The target is an oxidoreductase from Mycobacteriaceae.

Target sequence: MFVIRLSNGEEIAAADGDELTINQETGVLTVSRVDGFEETTVHYSPSAWQSVTHRRRGVGVRPSLVSTAK

Starting minibinder sequence: SSKKTFYLPGPVLSEGQVRLGEIVYDEDEDELTINNIAPSSPEDLARIRRKRAEAERRGLAERHPLNDLISGKISPAEVADYVYNN

Backbone model:
Amino acid sequence: MFVIRLSNGEEIAAADGDELTINQETGVLTVSRVDGFEETTVHYSPSAWQSVTHRRRGVGVRPSLVSTAK
Amino acid sequence: SSKKTFYLPGPVLSEGQVRLGEIVYDEDEDELTINNIAPSSPEDLARIRRKRAEAERRGLAERHPLNDLISGKISPAEVADYVYNN
Repeated sequence: MFVIRLSNGEEIAAADGDELTINQETGVLTVSRVDGFEETTVHYSPSAWQSVTHRRRGVGVRPSLVSTAK
Repeated sequence: SSKKTFYLPGPVLSEGQVRLGEIVYDEDEDELTINNIAPSSPEDLARIRRKRAEAERRGLAERHPLNDLISGKISPAEVADYVYNN
């Protein structure tokens, strides 16, 4: 599991099935998710993300339920 | 301490902005964090440029396991071993 900390202090959880890449030339962080026939890709500019933490698959850690309320 | 810190050249942004890739491995948690550090002052920019140049001189930019680590192809311990042995 990956936790992305944004510059605004929000944290985004990338589940094990998500693809995450960092472009080393631009600093753009890309998260891609394929859910059935839908593919969602989000790009974070280098100024938008602060850190990415790789955590081993942990007991008690759940993927974020993404919503406007969080 | 239980944390080991490594520096990579980091991304080079257009418009002359410079960032420093910082990898912190927490041995106790077996957890790796990739920090995208930006300069906050002219002095800080100079420090970042020196750390980037040092990382390039050590050849750390030659092997950049960041995306392999993120994809799970390489473990945090393997990244630390690469940096420690070079």

All structures and binding outcomes here are predictions from a modelled interface, not measurements.

## Round 1

The binder receives aspartate in place of Leu32, isoleucine in place of Leu66 and leucine in place of Asn67. Leu32 pairs backbone to backbone with target His54, Leu66 rests on target Ile22, and Asn67 contacts target Thr21 and hydrogen-bonds to the Ile22 backbone.

The variant is predicted to underperform the running best, the starting design, by a wide margin. No reliable bound arrangement emerges, so contacts cannot explain the loss, although burying a charge at position 32 could be costly.

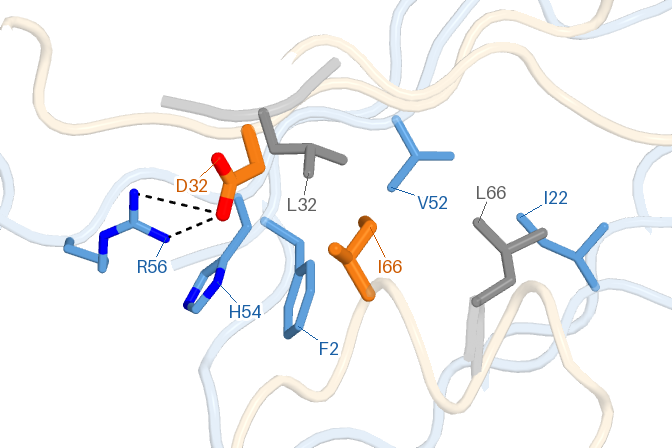
Aspartate in place of Leu32 and isoleucine in place of Leu66 (old side chains gray, new orange), with target Phe2, Ile22 and His54 (blue). Dashes in these pictures mark polar contacts in a single prediction; a bond that most other predictions lack is treated as absent in the text.

## Round 2

This round puts methionine in place of Glu29 and phenylalanine in place of both Leu32 and His64. Glu29 and Leu32 make backbone hydrogen bonds to target Arg56 and His54, respectively, while His64 touches and hydrogen-bonds to target Gln24.

Predicted target engagement is greatly improved, and the variant becomes the running best. Phe32 keeps the backbone pairing and adds packing against target Phe2 and His54, while binder Leu66 reaches target Gln24. Met29 and Phe64 only graze the target. Aromatic packing at position 32 is the likeliest benefit, but no replacement is isolated.

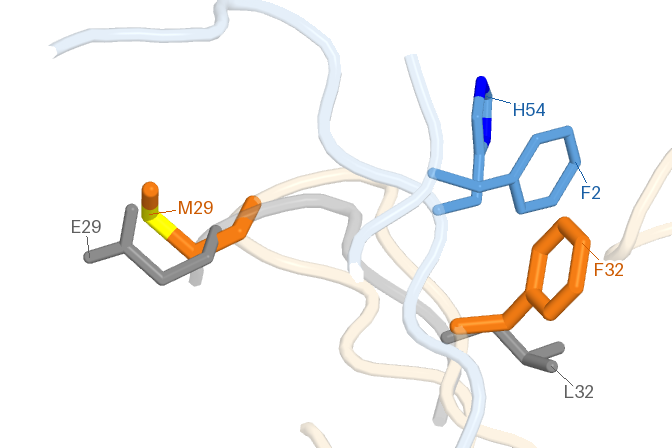
Phenylalanine in place of Leu32 and methionine in place of Glu29, with target Phe2 and His54.

## Round 3

The replacements are tryptophan in place of Arg19, which skims target Pro46 and Ser47, and histidine in place of Phe32, which lies against target Phe2 and His54.

Modelled binding is far weaker than that of the running best. Trp19 settles against target Ile22, Gln24 and Gly27. His32 still holds target His54, but both it and binder Ile70 lose target Phe2, suggesting that a polar ring suits this hydrophobic patch poorly.

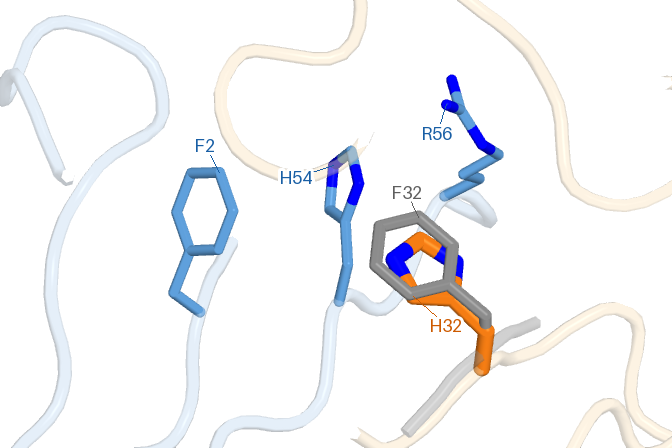
Histidine in place of Phe32, with target Phe2, His54 and Arg56.

## Round 4

Tryptophan in place of Arg19 now accompanies methionine in place of Gly21 and valine in place of Ala80. Arg19 brushes target Pro46 and Ser47; the others make no persistent contact.

Through these replacements, predicted affinity rises, and all are carried forward. Trp19 covers target Pro46 and Ser47 and hydrogen-bonds to the Pro46 backbone, Met21 reaches target Ile22, and Val80 stays off the interface. Binder Ile34 gains target Trp49, while binder Leu13 loses Pro46. Added nonpolar contact probably helps, which also casts suspicion on His32 in the previous round.

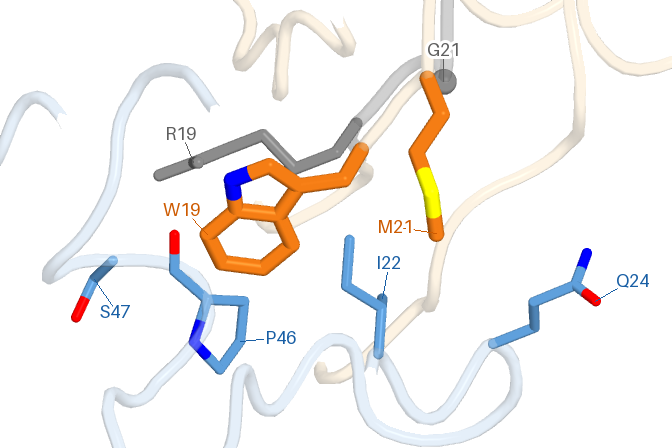
Tryptophan in place of Arg19 and methionine in place of Gly21, with target Ile22, Pro46 and Ser47.

## Round 5

The binder takes histidine in place of Gly10, threonine in place of Trp19 and tryptophan in place of Thr33. Gly10 grazes target Gln24, Trp19 covers target Pro46 and Ser47, and Thr33 hydrogen-bonds to target Thr53.

Introduced together, they severely compromise predicted affinity. His10 makes only glancing contacts, Thr19 has no lasting partner, and Trp33 leans on target Thr53 without the hydrogen bond. The losses at positions 19 and 33 may both matter.

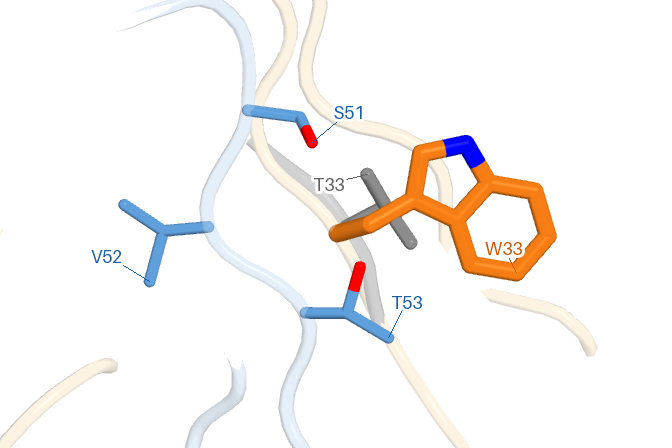
Tryptophan in place of Thr33, with target Ser51, Val52 and Thr53.

## Round 6

This round tests isoleucine in place of Val12 and proline in place of Val18. Neither valine consistently touches the target.

In the predictions, the variant looks level with the running best, which is retained. Binder Leu13 regains target Pro46 as binder Ile34 loses target Trp49. Neither new residue engages the target, which may explain the similar outcome.

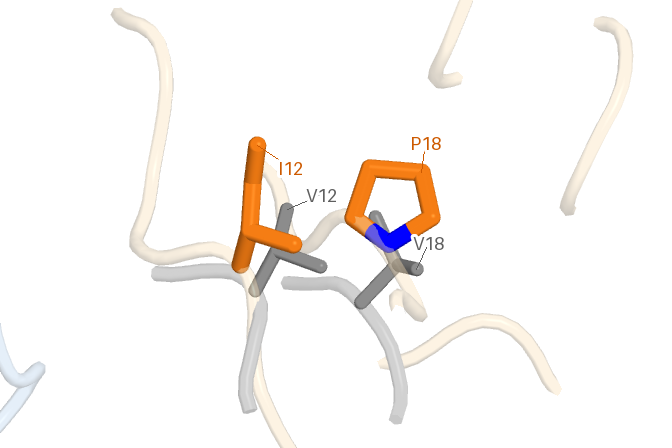
Isoleucine in place of Val12 and proline in place of Val18, with no target residue close enough to draw.

## Round 7

The replacements are methionine in place of Glu31, valine in place of Thr33 and glutamine in place of Leu66. Glu31 lies against target Arg55, Thr33 hydrogen-bonds to target Thr53, and Leu66 contacts target Ile22 and Gln24.

The binder is predicted to fall far short of the running best, and its placement is too uncertain to assign contacts. Valine resembles threonine in shape but lacks its hydroxyl, one possible cause among several.

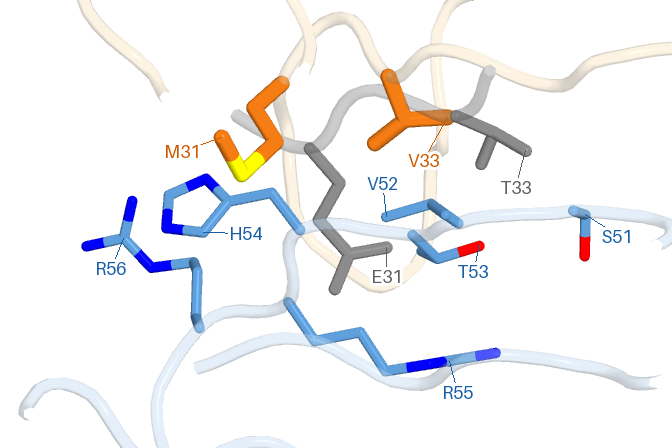
Methionine in place of Glu31 and valine in place of Thr33, overlaid on the earlier pose, with target Thr53 and Arg55.

## Round 8

The binder receives arginine in place of Met21, histidine in place of Glu31 and valine in place of Ile70. Met21 touches target Ile22, Glu31 meets target Arg55, and Ile70 spans target Phe2, Leu20 and Ile22.

Computed target engagement is reduced relative to the running best. Arg21 only skims the surface, and His31 shifts to target His54, hydrogen-bonding to its backbone. Val70 retains just Leu20, and binder Phe32 loses target Phe2. Thinner hydrophobic coverage is a plausible cause.

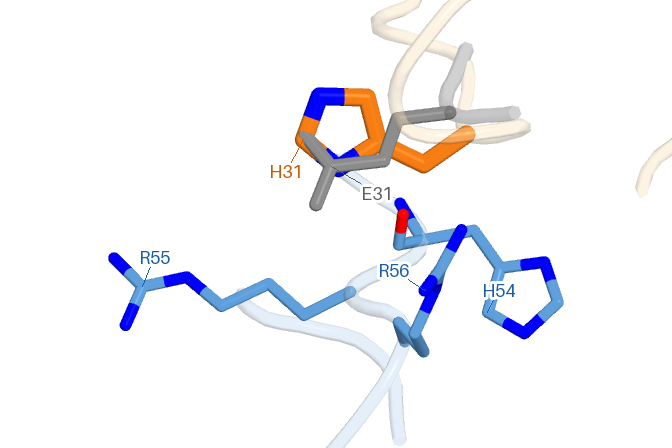
Histidine in place of Glu31, with target His54, Arg55 and Arg56.

## Round 9

This round puts leucine in place of Thr33 and tyrosine in place of Asn67. Thr33 hydrogen-bonds to target Thr53, and Asn67 to the backbone of target Ile22 while touching Thr21.

Predicted binding is much weaker than that of the running best. No dependable complex is obtained, so blaming the removal of these small hydrogen-bonding side chains remains conjecture.

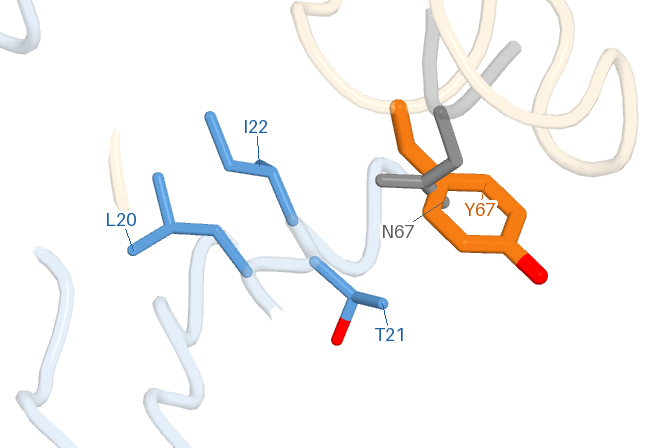
Tyrosine in place of Asn67, overlaid on the earlier pose, with target Leu20, Thr21 and Ile22.

## Round 10

The binder takes histidine in place of Glu31, isoleucine in place of Thr33 and tryptophan in place of Phe64. The old residues respectively contact target Arg55, hydrogen-bond to target Thr53 and graze target Gln24.

With these replacements, modelled affinity falls steeply, and no trustworthy interface remains to inspect. Loss of the Thr33 hydroxyl is again a suspect, though confounded by the accompanying changes.

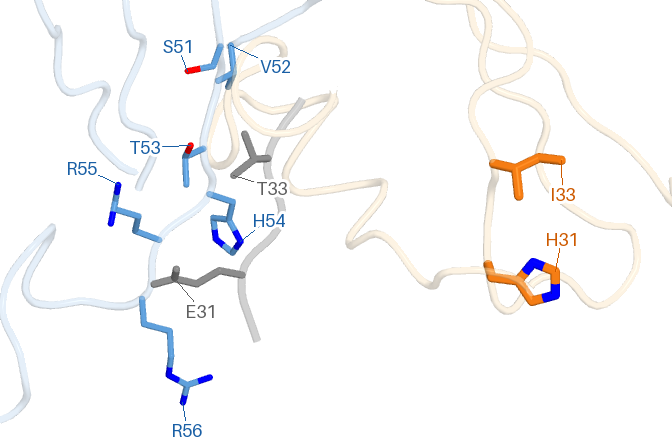
Histidine in place of Glu31 and isoleucine in place of Thr33, overlaid on the earlier pose, with target Thr53 and Arg55.

## Round 11

The replacements are proline in place of Gly10, asparagine in place of Phe32 and histidine in place of Asn35. Phe32 sits against target Phe2 and His54, whereas Gly10 only brushes target Gln24, and Asn35 target Gln50 and Ser51.

Introduced into the running best, they give a much lower predicted affinity. Pro10 makes no lasting contact, His35 rests on target Ser51, and Asn32 keeps only the backbone pairing. Binder Glu31 gains a salt bridge to target Arg55, apparently too little to offset the lost packing or possible strand distortion by proline.

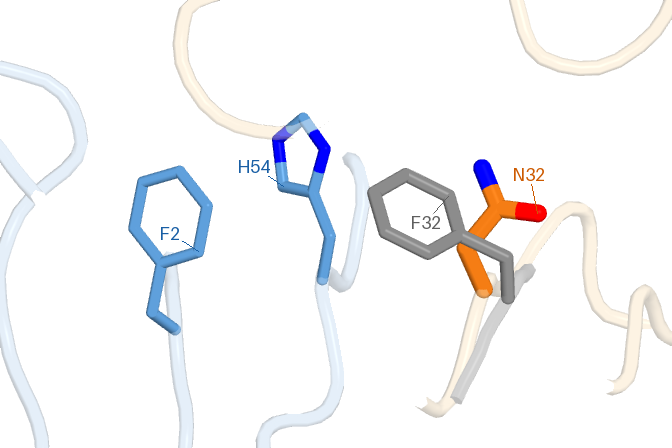
Asparagine in place of Phe32, with target Phe2 and His54.

## Round 12

This round pairs isoleucine in place of Val12 with phenylalanine in place of Tyr82. Neither old residue has a stable target contact.

The variant looks like an improvement in predicted binding and becomes the running best. Ile12 grazes target Glu25, and Phe82 stays off the interface. Binder Pro9 gains a backbone hydrogen bond to target Gln24, while binder Pro11 and Leu13 gain target Glu25 and Pro46, respectively. Binder Trp19, Phe32 and Ile34 lose their respective contacts with target Ser47, Phe2 and Trp49. The loop may be seated better, but the contacts do not clearly explain the gain.

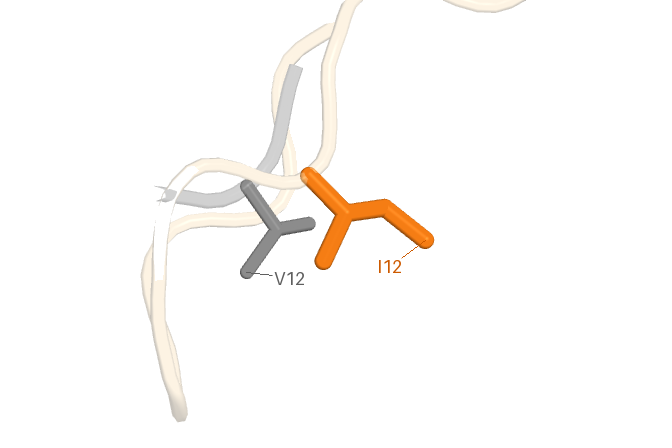
Isoleucine in place of Val12, with no target residue close enough to draw.

## Round 13

The binder receives arginine in place of Glu31, methionine in place of Phe32 and glycine in place of Ile70. Glu31 contacts target Arg55, Phe32 lies against target His54, and Ile70 covers target Phe2, Leu20 and Ile22.

The variant is predicted to underperform the running best heavily. Arg31 touches target Thr53 and Arg55, bringing positive charges together. Met32 retains only backbone pairing, and Gly70 scarcely reaches the hydrophobic patch. Repulsion and lost packing probably combine.

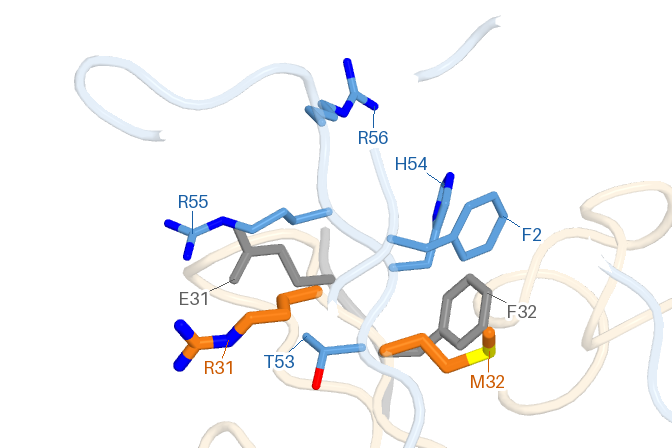
Arginine in place of Glu31 and methionine in place of Phe32, with target Phe2, His54 and Arg55.

## Round 14

The replacements are alanine in place of Gly10, glutamine in place of Asn36 and methionine in place of Ile70. Gly10 skims target Gln24, Asn36 hydrogen-bonds to the target backbone at Pro46, Trp49 and Gln50, and Ile70 spans target Phe2, Leu20 and Ile22.

Predicted engagement is greatly reduced relative to the running best. Gln36 keeps those hydrogen bonds but loses packing against Gln50, and Met70 misses Phe2. Ala10 makes no lasting contact, and neighbouring binder Pro9 loses its bond to Gln24. Several small misfits may add up.

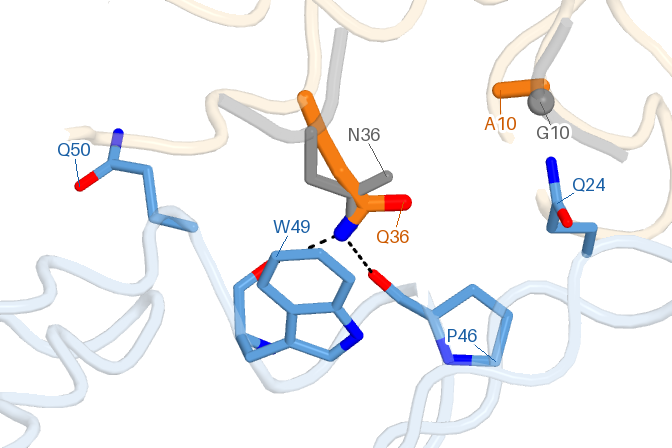
Glutamine in place of Asn36 and alanine in place of Gly10, with target Gln24, Pro46, Trp49 and Gln50.

## Round 15

The binder takes glutamine in place of Leu13, which rests on target Thr26 and Pro46, and glutamate in place of Asn67, which engages target Thr21 and the Ile22 backbone.

Modelled binding is weaker than that of the running best. Gln13 trades packing for a hydrogen bond to the Thr26 backbone, and Glu67 disengages. Glutamate lacks asparagine's hydrogen-bond donor, which may account for part of the loss.

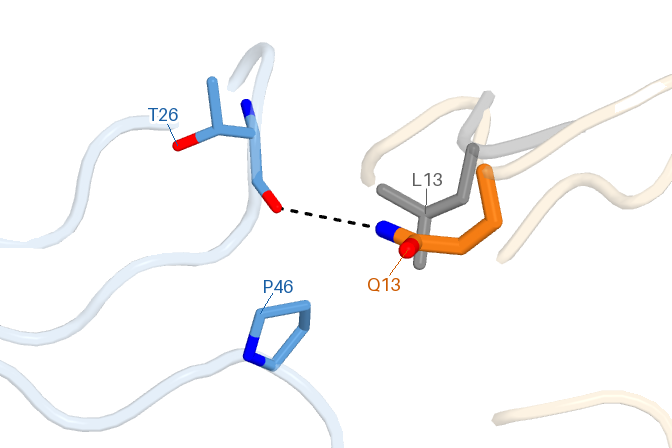
Glutamine in place of Leu13, with target Thr26 and Pro46.

## Round 16

This round tests tyrosine in place of Trp19, tryptophan in place of Met21 and methionine in place of Ile70. Trp19 contacts target Pro46, Met21 now touches target Trp49, and Ile70 covers target Phe2, Leu20 and Ile22.

Through these replacements, predicted affinity holds about steady, and the running best stands. Tyr19 keeps Pro46, Trp21 moves to target Ile22 and Gln24, and Met70 this time covers the whole patch. Broadly preserved nonpolar contact may explain the tolerance, and Met70 alone seems unlikely to explain round 14.

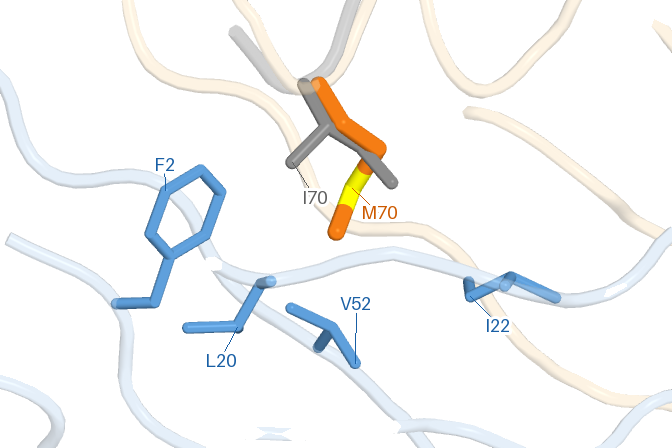
Methionine in place of Ile70, with target Phe2, Leu20, Ile22 and Val52.

## Round 17

The replacements are valine in place of Pro9, whose backbone hydrogen-bonds to target Gln24, and aspartate in place of Ile34, which touches target Ile22 and pairs with the backbone of target Val52.

In the predictions, the variant looks like a large step backward from the running best. Its bound position is unresolved, but a carboxylate among these nonpolar residues is a plausible liability.

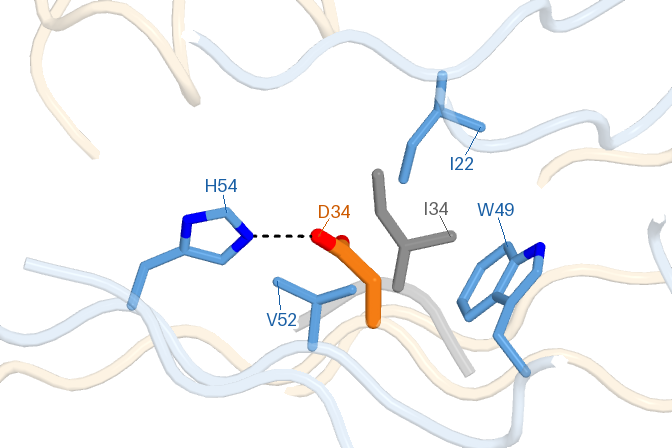
Aspartate in place of Ile34, with target Ile22, Trp49, Val52 and His54.

## What the predictions favor

The best design overall comes from round 12 and is predicted to bind far better than the start. It carries the new residues Ile12, Trp19, Met21, Met29, Phe32, Phe64, Val80 and Phe82.

Final sequence: SSKKTFYLPGPILSEGQVWLMEIVYDEDMDEFTINNIAPSSPEDLARIRRKRAEAERRGLAERFPLNDLISGKISPAEVVDFVYNN

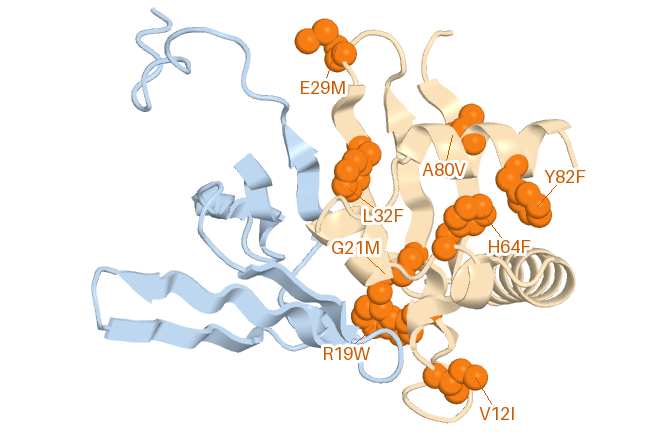
The final complex, with the target pale blue, the binder pale orange and side chains that differ from the start as orange spheres.

Because replacements always come in groups, individual preferences are inferred. The predictions favor a binder strand paired with target Gln50 to His54, bearing glutamate at 31 beside target Arg55, phenylalanine at 32, a hydrogen-bonding threonine at 33, nonpolar isoleucine at 34 and asparagine at 36.

On the binder helix, they favor leucine at 66, asparagine at 67 to bond the target backbone, and isoleucine, or in some settings methionine, at 70 over target Phe2, Leu20 and Ile22. Leucine at 13 and an aromatic residue at 19 suit target Pro46, alongside a large nonpolar residue at 21. The changes to avoid are polar residues at 32, charge at 34 or 67, positive charge at 31, loss of the hydroxyl at 33 and a smaller side chain at 70.